# Edits to a minibinder against an SMI1/KNR4 family protein

The target is an SMI1/KNR4 family protein from Gammaproteobacteria.

Target sequence: MSWIDQVTFDNKEEPLTEAELEHAKGFLAKPLTENEIEALEDLCRVTGEIDFRSWELPDYILPNEYIDLLKYSRSGLLRKGEREFGFFGIEEIRDYYLRYMFPEYQPGAIPIGFNGGGVFYAYDLRNIELGAPIIAVSSGALDWEDSIVLGRTLEEVFSKKTNIEDEM

Starting binder sequence: MRRKLTYREIVDILVNKYGIERSYAVKAVILLFLEVDELSEEAVEKLKRFLRLPKNPKGRKAIKAFIKVAEEYLGQ

Predicted complex (target, then binder):
């Protein structure tokens, strides 16, 4: 039985198509666009502390379970008891990844959603040979030291129904 | 209306008045202003919520100092 049948799914949208998924290949590694550069400069102006033009943008690959989720709904809100997960589509993943400066503050973390209270769900892709666990980290304190592991798969994460903030 | 502080001005206050390491001051300022537009009561509430969750001591110190900066600003 799919774990998706055990959650409440709000804001279900049309699935991503195979063509859309193919078009999105390499989306995390694409060079910064002019609009992305402008947004980052607006955040970093006058400080001079962050050289975002020097960021390495590795070709991180989303786990197959997440691709399967996008084939079910291109975005949405999952709930199980007190556990909430507003998951991101492809464009939102890249947007949050860059705007929250994950390449700078938490390399290897790929944000995939919010809990509705300022906590990111993210994949830990630092050691893909060992797996791609899902972690939680506060949007105000992006740091591996302040992150916790929620589970090794989305199914494991949603085997619980507690508020993820209670585990942090 | 009080004059809006720039990000740089806030970072400089955190570093110079409160002794916060600049990298942690910059991080706290950037991450707050991704979620709010200005120093306001909402901003103070966000900072207090950020401080609630586990984090390293340097990050906590920066957020505590930022709360003081924001409260001083609002009290003008």
């Amino acid at each position: 039985m799919s774990w998706i049948d055990q959650v409440t799914f709000d804001n279900k949208e049309e699935p991503l198509t195979e063509a859309e998924l193919e078009h999105a290949k390499g989306f995390l590694a694409k060079p910064l666009t002019e609009n992305e550069i402008e947004a980052l400069e607006d955040l970093c102006r006058v400080t001079g502390e962050i050289d975002f033009r020097s960021w390495e943008l590795p070709d991180y690959i989303l786990p197959n379970e997440y691709i399967d989720l996008l084939k079910y709904s291109r975005s949405g809100l999952l709930r199980k008891g007190e556990r909430e997960f507003g998951f991101f589509g492809i464009e939102e993943i890249r947007d949050y990844y860059l705007r929250y400066m994950f390449p700078e503050y938490q390399p290897g973390a790929i944000p995939i959603g919010f809990n509705g209270g300022g906590v990111f769900y993210a994949y830990d892709l630092r050691n893909i040979e060992l797996g791609a666990p899902i972690i939680a980290v506060s949007s105000g304190a992006l740091d591996w030291e302040d992150s916790i592991v929620l589970g090794r798969t989305l199914e494991e994460v949603f085997s619980k129904k507690t508020n993820i903030e209670d585990e942090m | 209306m009080r004059r809006k502080l720039t990000y740089r001005e806030i970072v400089d206050i955190l570093v110079n008045k409160y002794g916060i390491e600049r990298s942690y001051a910059v991080k706290a300022v950037i991450l707050l202003f991704l979620e709010v537009d200005e120093l306001s009561e909402e901003a103070v509430e966000k900072l207090k919520r950020f401080l609630r969750l586990p984090k390293n001591p340097k990050g906590r110190k920066a957020i505590k100092a930022f709360i003081k900066v924001a409260e001083e600003y609002l009290g003008q």

All structures and binding changes described here are computational predictions, not experimental observations.

## Trial 1: Pro57Asn

The starting binder is the first template, the best design so far, on which edits are made. Its Pro57, in helix 4, only grazes target Glu145. The predicted effect of Pro57Asn on binding is strongly detrimental. The variant has no reliable bound arrangement, so proline's rigidity may matter more than its contact, perhaps by positioning the preceding loop.

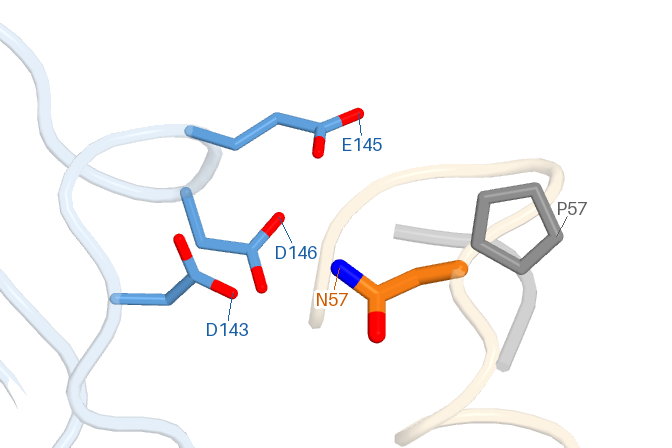
Pro57Asn is overlaid on the template's pose near target Asp143, Glu145 and Asp146, with the old side chain gray, the new one orange and target residues blue. Throughout, dashed lines are the polar contacts of just the one model drawn; the text goes by what most predictions agree on, which may be fewer bonds.

## Trial 2: Val26Tyr

Binder Val26, in helix 2, rests against target Glu49. Predicted binding under Val26Tyr is severely impaired. The binder cannot be placed with confidence, possibly because the aromatic ring needs more room than this site offers.

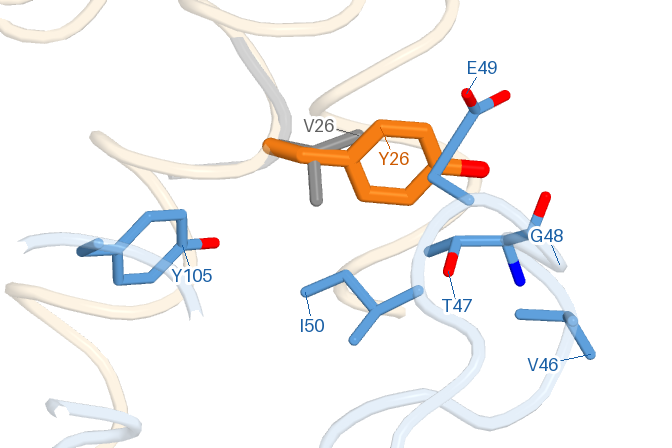
Val26Tyr is overlaid on the template's pose near target Val46, Thr47 and Glu49.

## Trial 3: Tyr7Arg and Arg8Glu

In binder helix 1, Tyr7 makes no stable target contact, while Arg8 touches target Val46. With both edits, the design is a stronger predicted binder and becomes the template.

Arg7 and Glu8 both meet target Val46, as does binder Ile30. Binder Leu31 gains target Tyr100 and Tyr105, while binder Arg22 and Val26 leave target Glu49. Helix 2 may sit better against the hydrophobic surface, but neither edit can be credited alone.

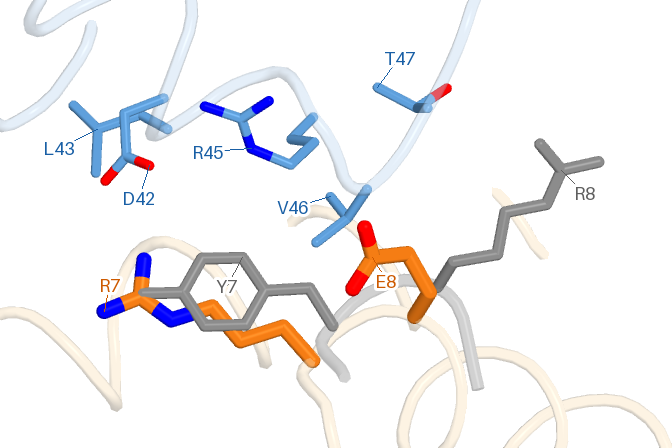
Tyr7Arg and Arg8Glu are shown with target Asp42, Arg45 and Val46.

## Trial 4: Ile30Phe

Binder Ile30, in helix 2, lies against target Val46 and Met101. Ile30Phe is predicted to reduce affinity sharply. The ring keeps Met101 and reaches target Leu43 and Tyr105, but gives up Val46, and binder Leu31 and Glu35 lose packing against target Tyr100. The extra bulk probably displaces its neighbours.

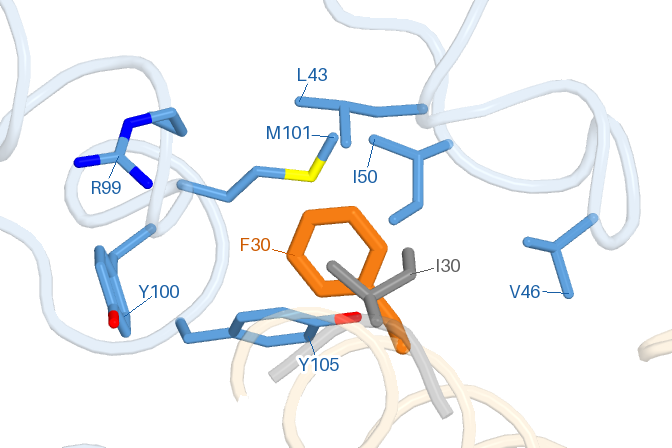
Ile30Phe is shown with target Leu43, Val46, Met101 and Tyr105.

## Trial 5: Leu32Asn and Lys55His

Binder Leu32, in helix 2, brushes target Gly140, and the backbone of loop residue Lys55 hydrogen-bonds to target Asp146. The pair's computed effect on binding is strongly detrimental.

Asn32 bonds to the Gly140 backbone, while His55 trades the Asp146 bond for contact with target Ala141. Binder Glu35 also loses its bond to target Ser139, and binder Leu53 leaves target Ser138. This suggests an unfavorable shift that either edit could cause.

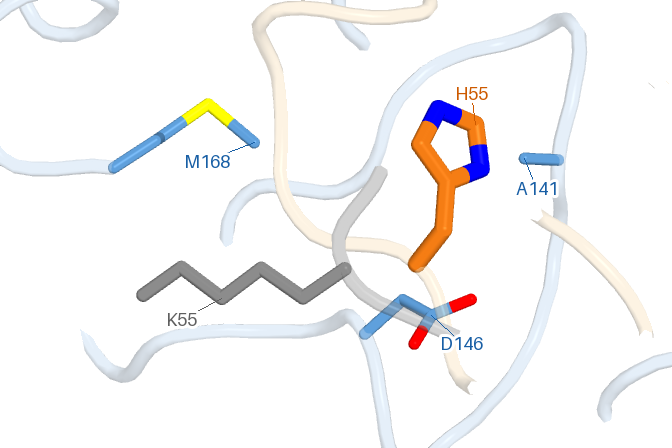
Lys55His is shown with target Ala141, Asp146 and Met168.

## Trial 6: Arg7Met and Lys27Ala

Binder Arg7 touches target Val46. Lys27, in helix 2, lies along target Tyr105 and Leu142 and hydrogen-bonds to the Leu142 backbone. Modelled binding under these edits is severely impaired, and no dependable pose emerges. Alanine offers neither lysine's long aliphatic stem nor its amine, a plausible cost, although losing Arg7 may also be responsible.

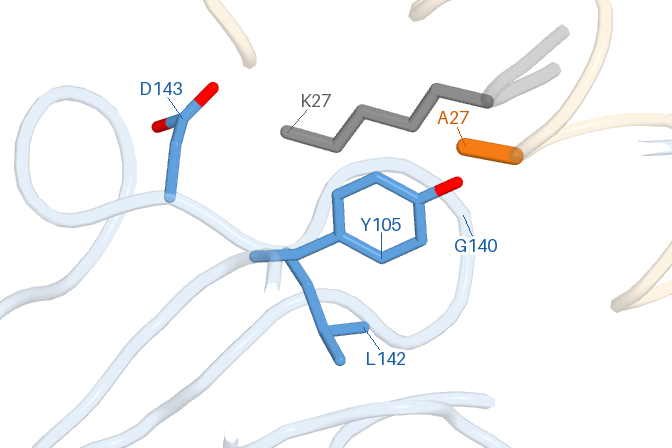
Lys27Ala is shown with target Tyr105, Leu142 and Asp143.

## Trial 7: Arg7Met and Glu35His

Binder Arg7 contacts target Val46, while Glu35, in helix 2, leans on target Tyr100 and hydrogen-bonds to it and Ser139. The edited binder is predicted to be far weaker than the template. Both new residues keep these contacts, and only binder Leu31's contact with target Tyr105 disappears, so the contacts explain little. The removal of charged side chains may matter.

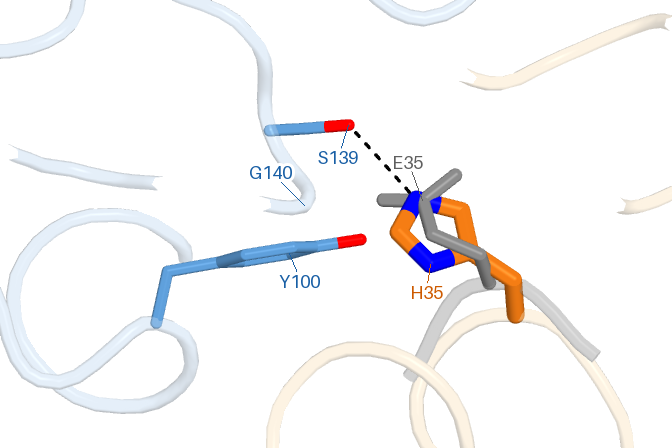
Glu35His is shown with target Tyr100, Ser139 and Gly140.

## Trial 8: Ile30Thr and Leu31Val

Binder Ile30 touches target Val46 and Met101, and Leu31 spans target Tyr100, Tyr105, Gly140 and Leu142. The pair is predicted to be strongly affinity-reducing. Thr30 retains only Met101 and Val31 only Tyr100. Together, the shorter side chains probably leave this hydrophobic patch underfilled.

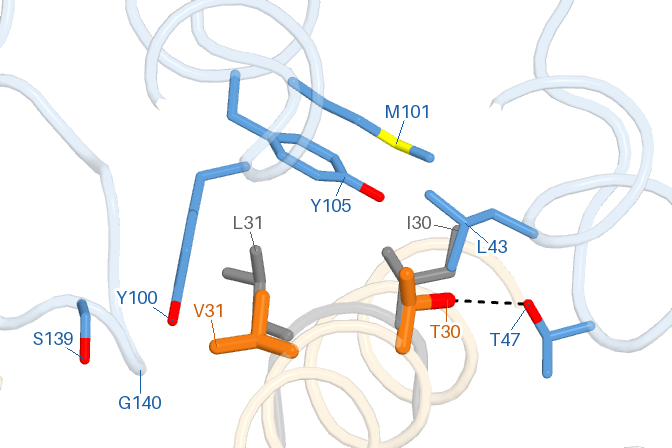
Ile30Thr and Leu31Val are shown with target Tyr100, Met101 and Tyr105.

## Trial 9: Asn56Tyr

Binder loop residue Asn56 hydrogen-bonds to target Asp143, touches Glu145 and bonds through its backbone to Asp146. The predicted effect of Asn56Tyr on binding is strongly detrimental. Tyrosine merely skims Asp146, and a new salt bridge from binder Lys27 to Asp143 does not compensate. A compact amide appears to suit this acidic loop better than a large ring.

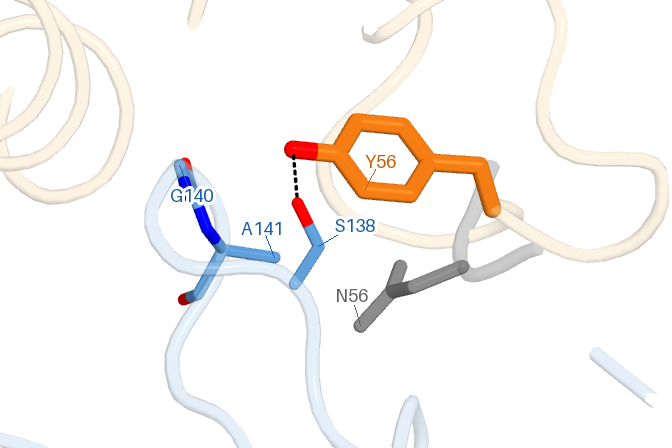
Asn56Tyr is shown near target Ser138, Gly140 and Ala141, with the template overlaid on the variant's pose.

## Trial 10: Arg7Val

Binder Arg7, which rests on target Val46, is now edited alone. Predicted binding under Arg7Val is severely impaired. Valine still touches Val46, but binder Ile30 no longer does, and binder Glu35 loses packing against target Tyr100. Arginine's length or its charge, facing an acidic target, may help seat the binder, which would also fit both Arg7Met trials.

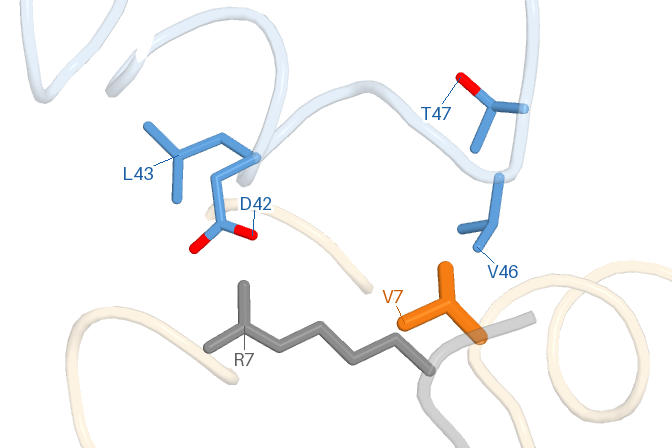
Arg7Val is shown with target Asp42, Leu43 and Val46.

## Trial 11: Pro54Ser

Binder Pro54, in the loop after helix 3, sits against target Ala141. With Pro54Ser, the design is a stronger predicted binder and becomes the template.

Serine makes only glancing contact with target Ala141 and Asp146. Binder Leu31 loses target Tyr100 and Tyr105, and binder Phe50 loses target Gly118. The contacts do not explain the gain; a freer backbone may let the loop settle more comfortably.

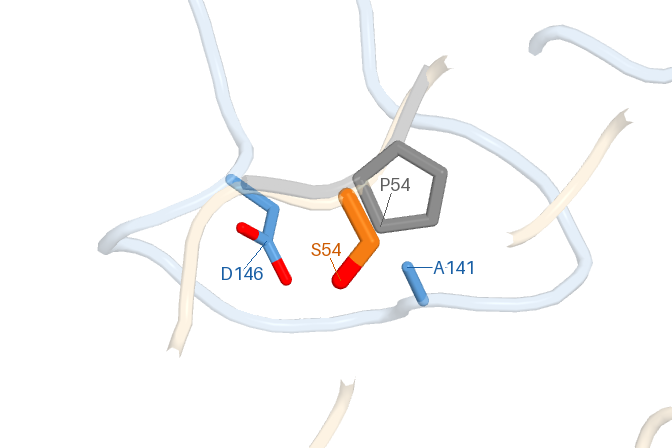
Pro54Ser is shown with target Ala141 and Asp146.

## Trial 12: Arg7Ala and Phe50Leu

Binder Arg7 meets target Val46, and Phe50, in helix 3, covers target Gly140. The pair is predicted to reduce affinity. Both contacts persist and Leu50 adds target Ala141, but binder Ile30 loses Val46 and binder Leu53 loses target Ser138 and Met168. The Ile30 loss echoes Arg7Val, so removing arginine may contribute.

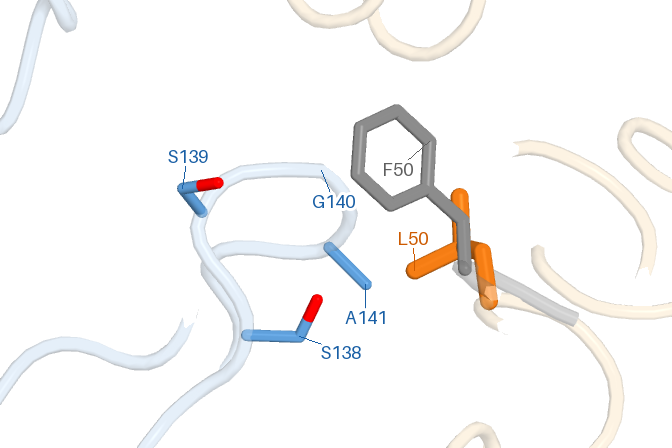
Phe50Leu is shown with target Ser138, Gly140 and Ala141.

## Trial 13: Arg52Lys

Binder Arg52, in helix 3, forms a salt bridge with target Glu165. The predicted effect of Arg52Lys on binding is about neutral, and the template stands. Lysine finds no lasting partner, so this bridge seems dispensable, perhaps because binder Arg49 also pairs with Glu165.

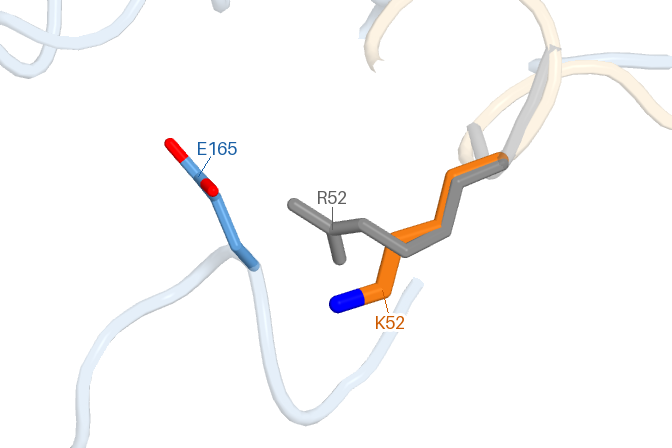
Arg52Lys is shown with target Glu165.

## Trial 14: Ile30Pro and Leu53Phe

Binder Ile30 contacts target Val46 and Met101, and Leu53, in helix 3, contacts target Ser138 and Met168. Computed binding under these edits is impaired.

Phe53 adds target Val119 and Glu165, but Pro30 loses Met101, and binder Lys27 and Leu31 lose packing against target Leu142. Proline may distort helix 2, though the separate effects of the edits are unknown.

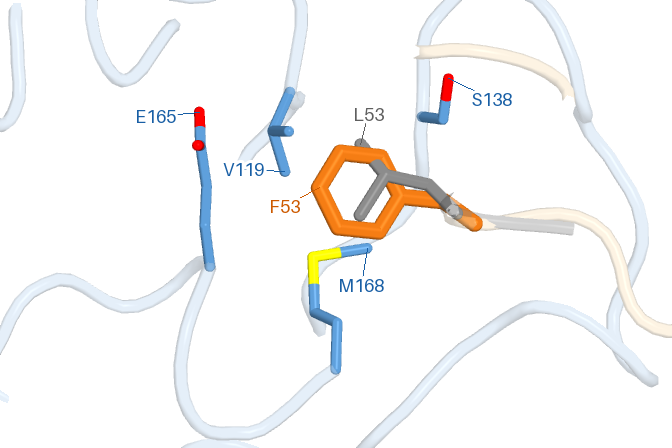
Leu53Phe is shown with target Val119, Ser138, Glu165 and Met168.

## Trial 15: Lys55Arg

Binder Lys55 holds target Asp146 through a backbone hydrogen bond. With Lys55Arg, predicted binding is comparable to that of the template, which is retained. Arginine keeps that bond and adds one to the backbone of target Met168, suggesting that backbone placement matters more here than extra bonding.

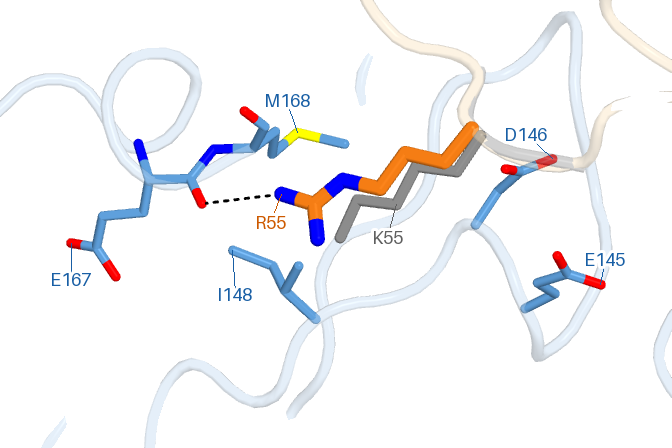
Lys55Arg is shown with target Asp146, Glu167 and Met168.

## Trial 16: Val26Ile and Glu35Ala

Binder Val26 now touches target Val46 and Thr47, and Glu35 hydrogen-bonds to target Tyr100 and Ser139. The pair is predicted to be roughly affinity-neutral and is not carried forward. Ile26 keeps only Thr47, and Ala35 has no persistent contact. The glutamate's bonds may barely repay the cost of shedding water, or the edits may offset each other.

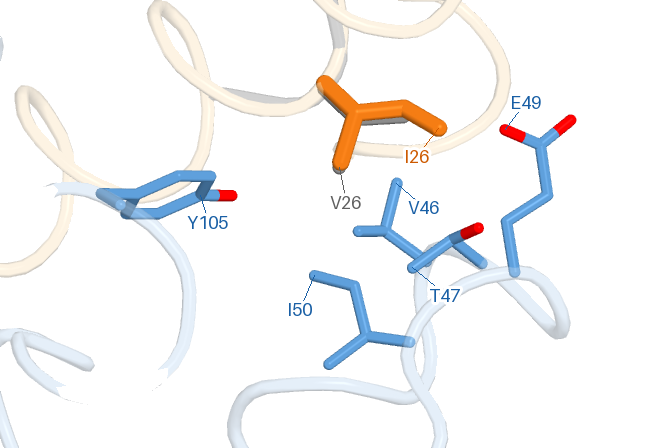
Val26Ile is shown with target Val46, Thr47 and Glu49.

## The design with Tyr7Arg, Arg8Glu and Pro54Ser

The best design overall comes from trial 11. It is predicted to bind far better than the starting binder, with a confidently modelled interface.

Final binder sequence: MRRKLTREEIVDILVNKYGIERSYAVKAVILLFLEVDELSEEAVEKLKRFLRLSKNPKGRKAIKAFIKVAEEYLGQ

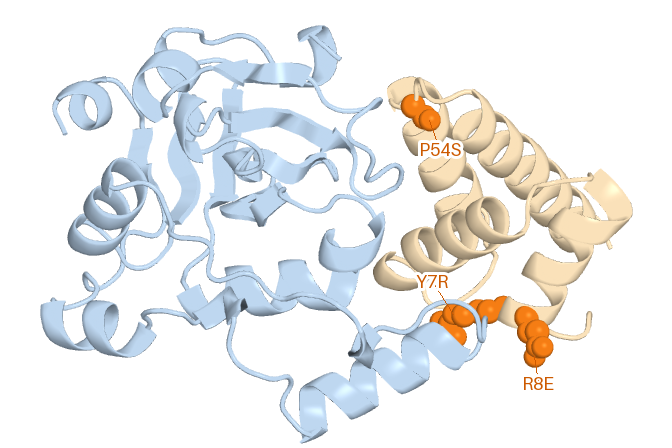
The final complex is shown with the target pale blue, the binder pale orange and side chains that differ from the start as orange spheres.

## What the target wants from a binder

The predictions favor aliphatic side chains on binder helix 2, with Ile30, Leu31 and the untested Leu34 covering the surface around target Leu43, Val46, Tyr100, Met101 and Leu142. Beside them, they favor arginine at binder position 7 and valine or perhaps isoleucine at 26. Lys27 supplies both packing and a hydrogen bond, although its contribution is not isolated.

On binder helix 3, the untested Arg49 pairs with target Glu165, while hydrophobic Phe50 and Leu53 cover target Gly140, Ser138 and Met168. In the following binder loop, the predictions favor serine over proline at 54, lysine or arginine at 55, and asparagine at 56 facing the target's acidic loop, with Pro57 just beyond. The polar contacts of binder Arg52, and possibly Glu35, appear less important.

The predictions disfavor aromatic rings at binder positions 26, 30 and 56, shortening 30 and 31 together, replacing Arg7 or Pro57, and probably placing proline within helix 2. Added contacts alone do not signal better predicted binding, especially when they come at the expense of existing packing.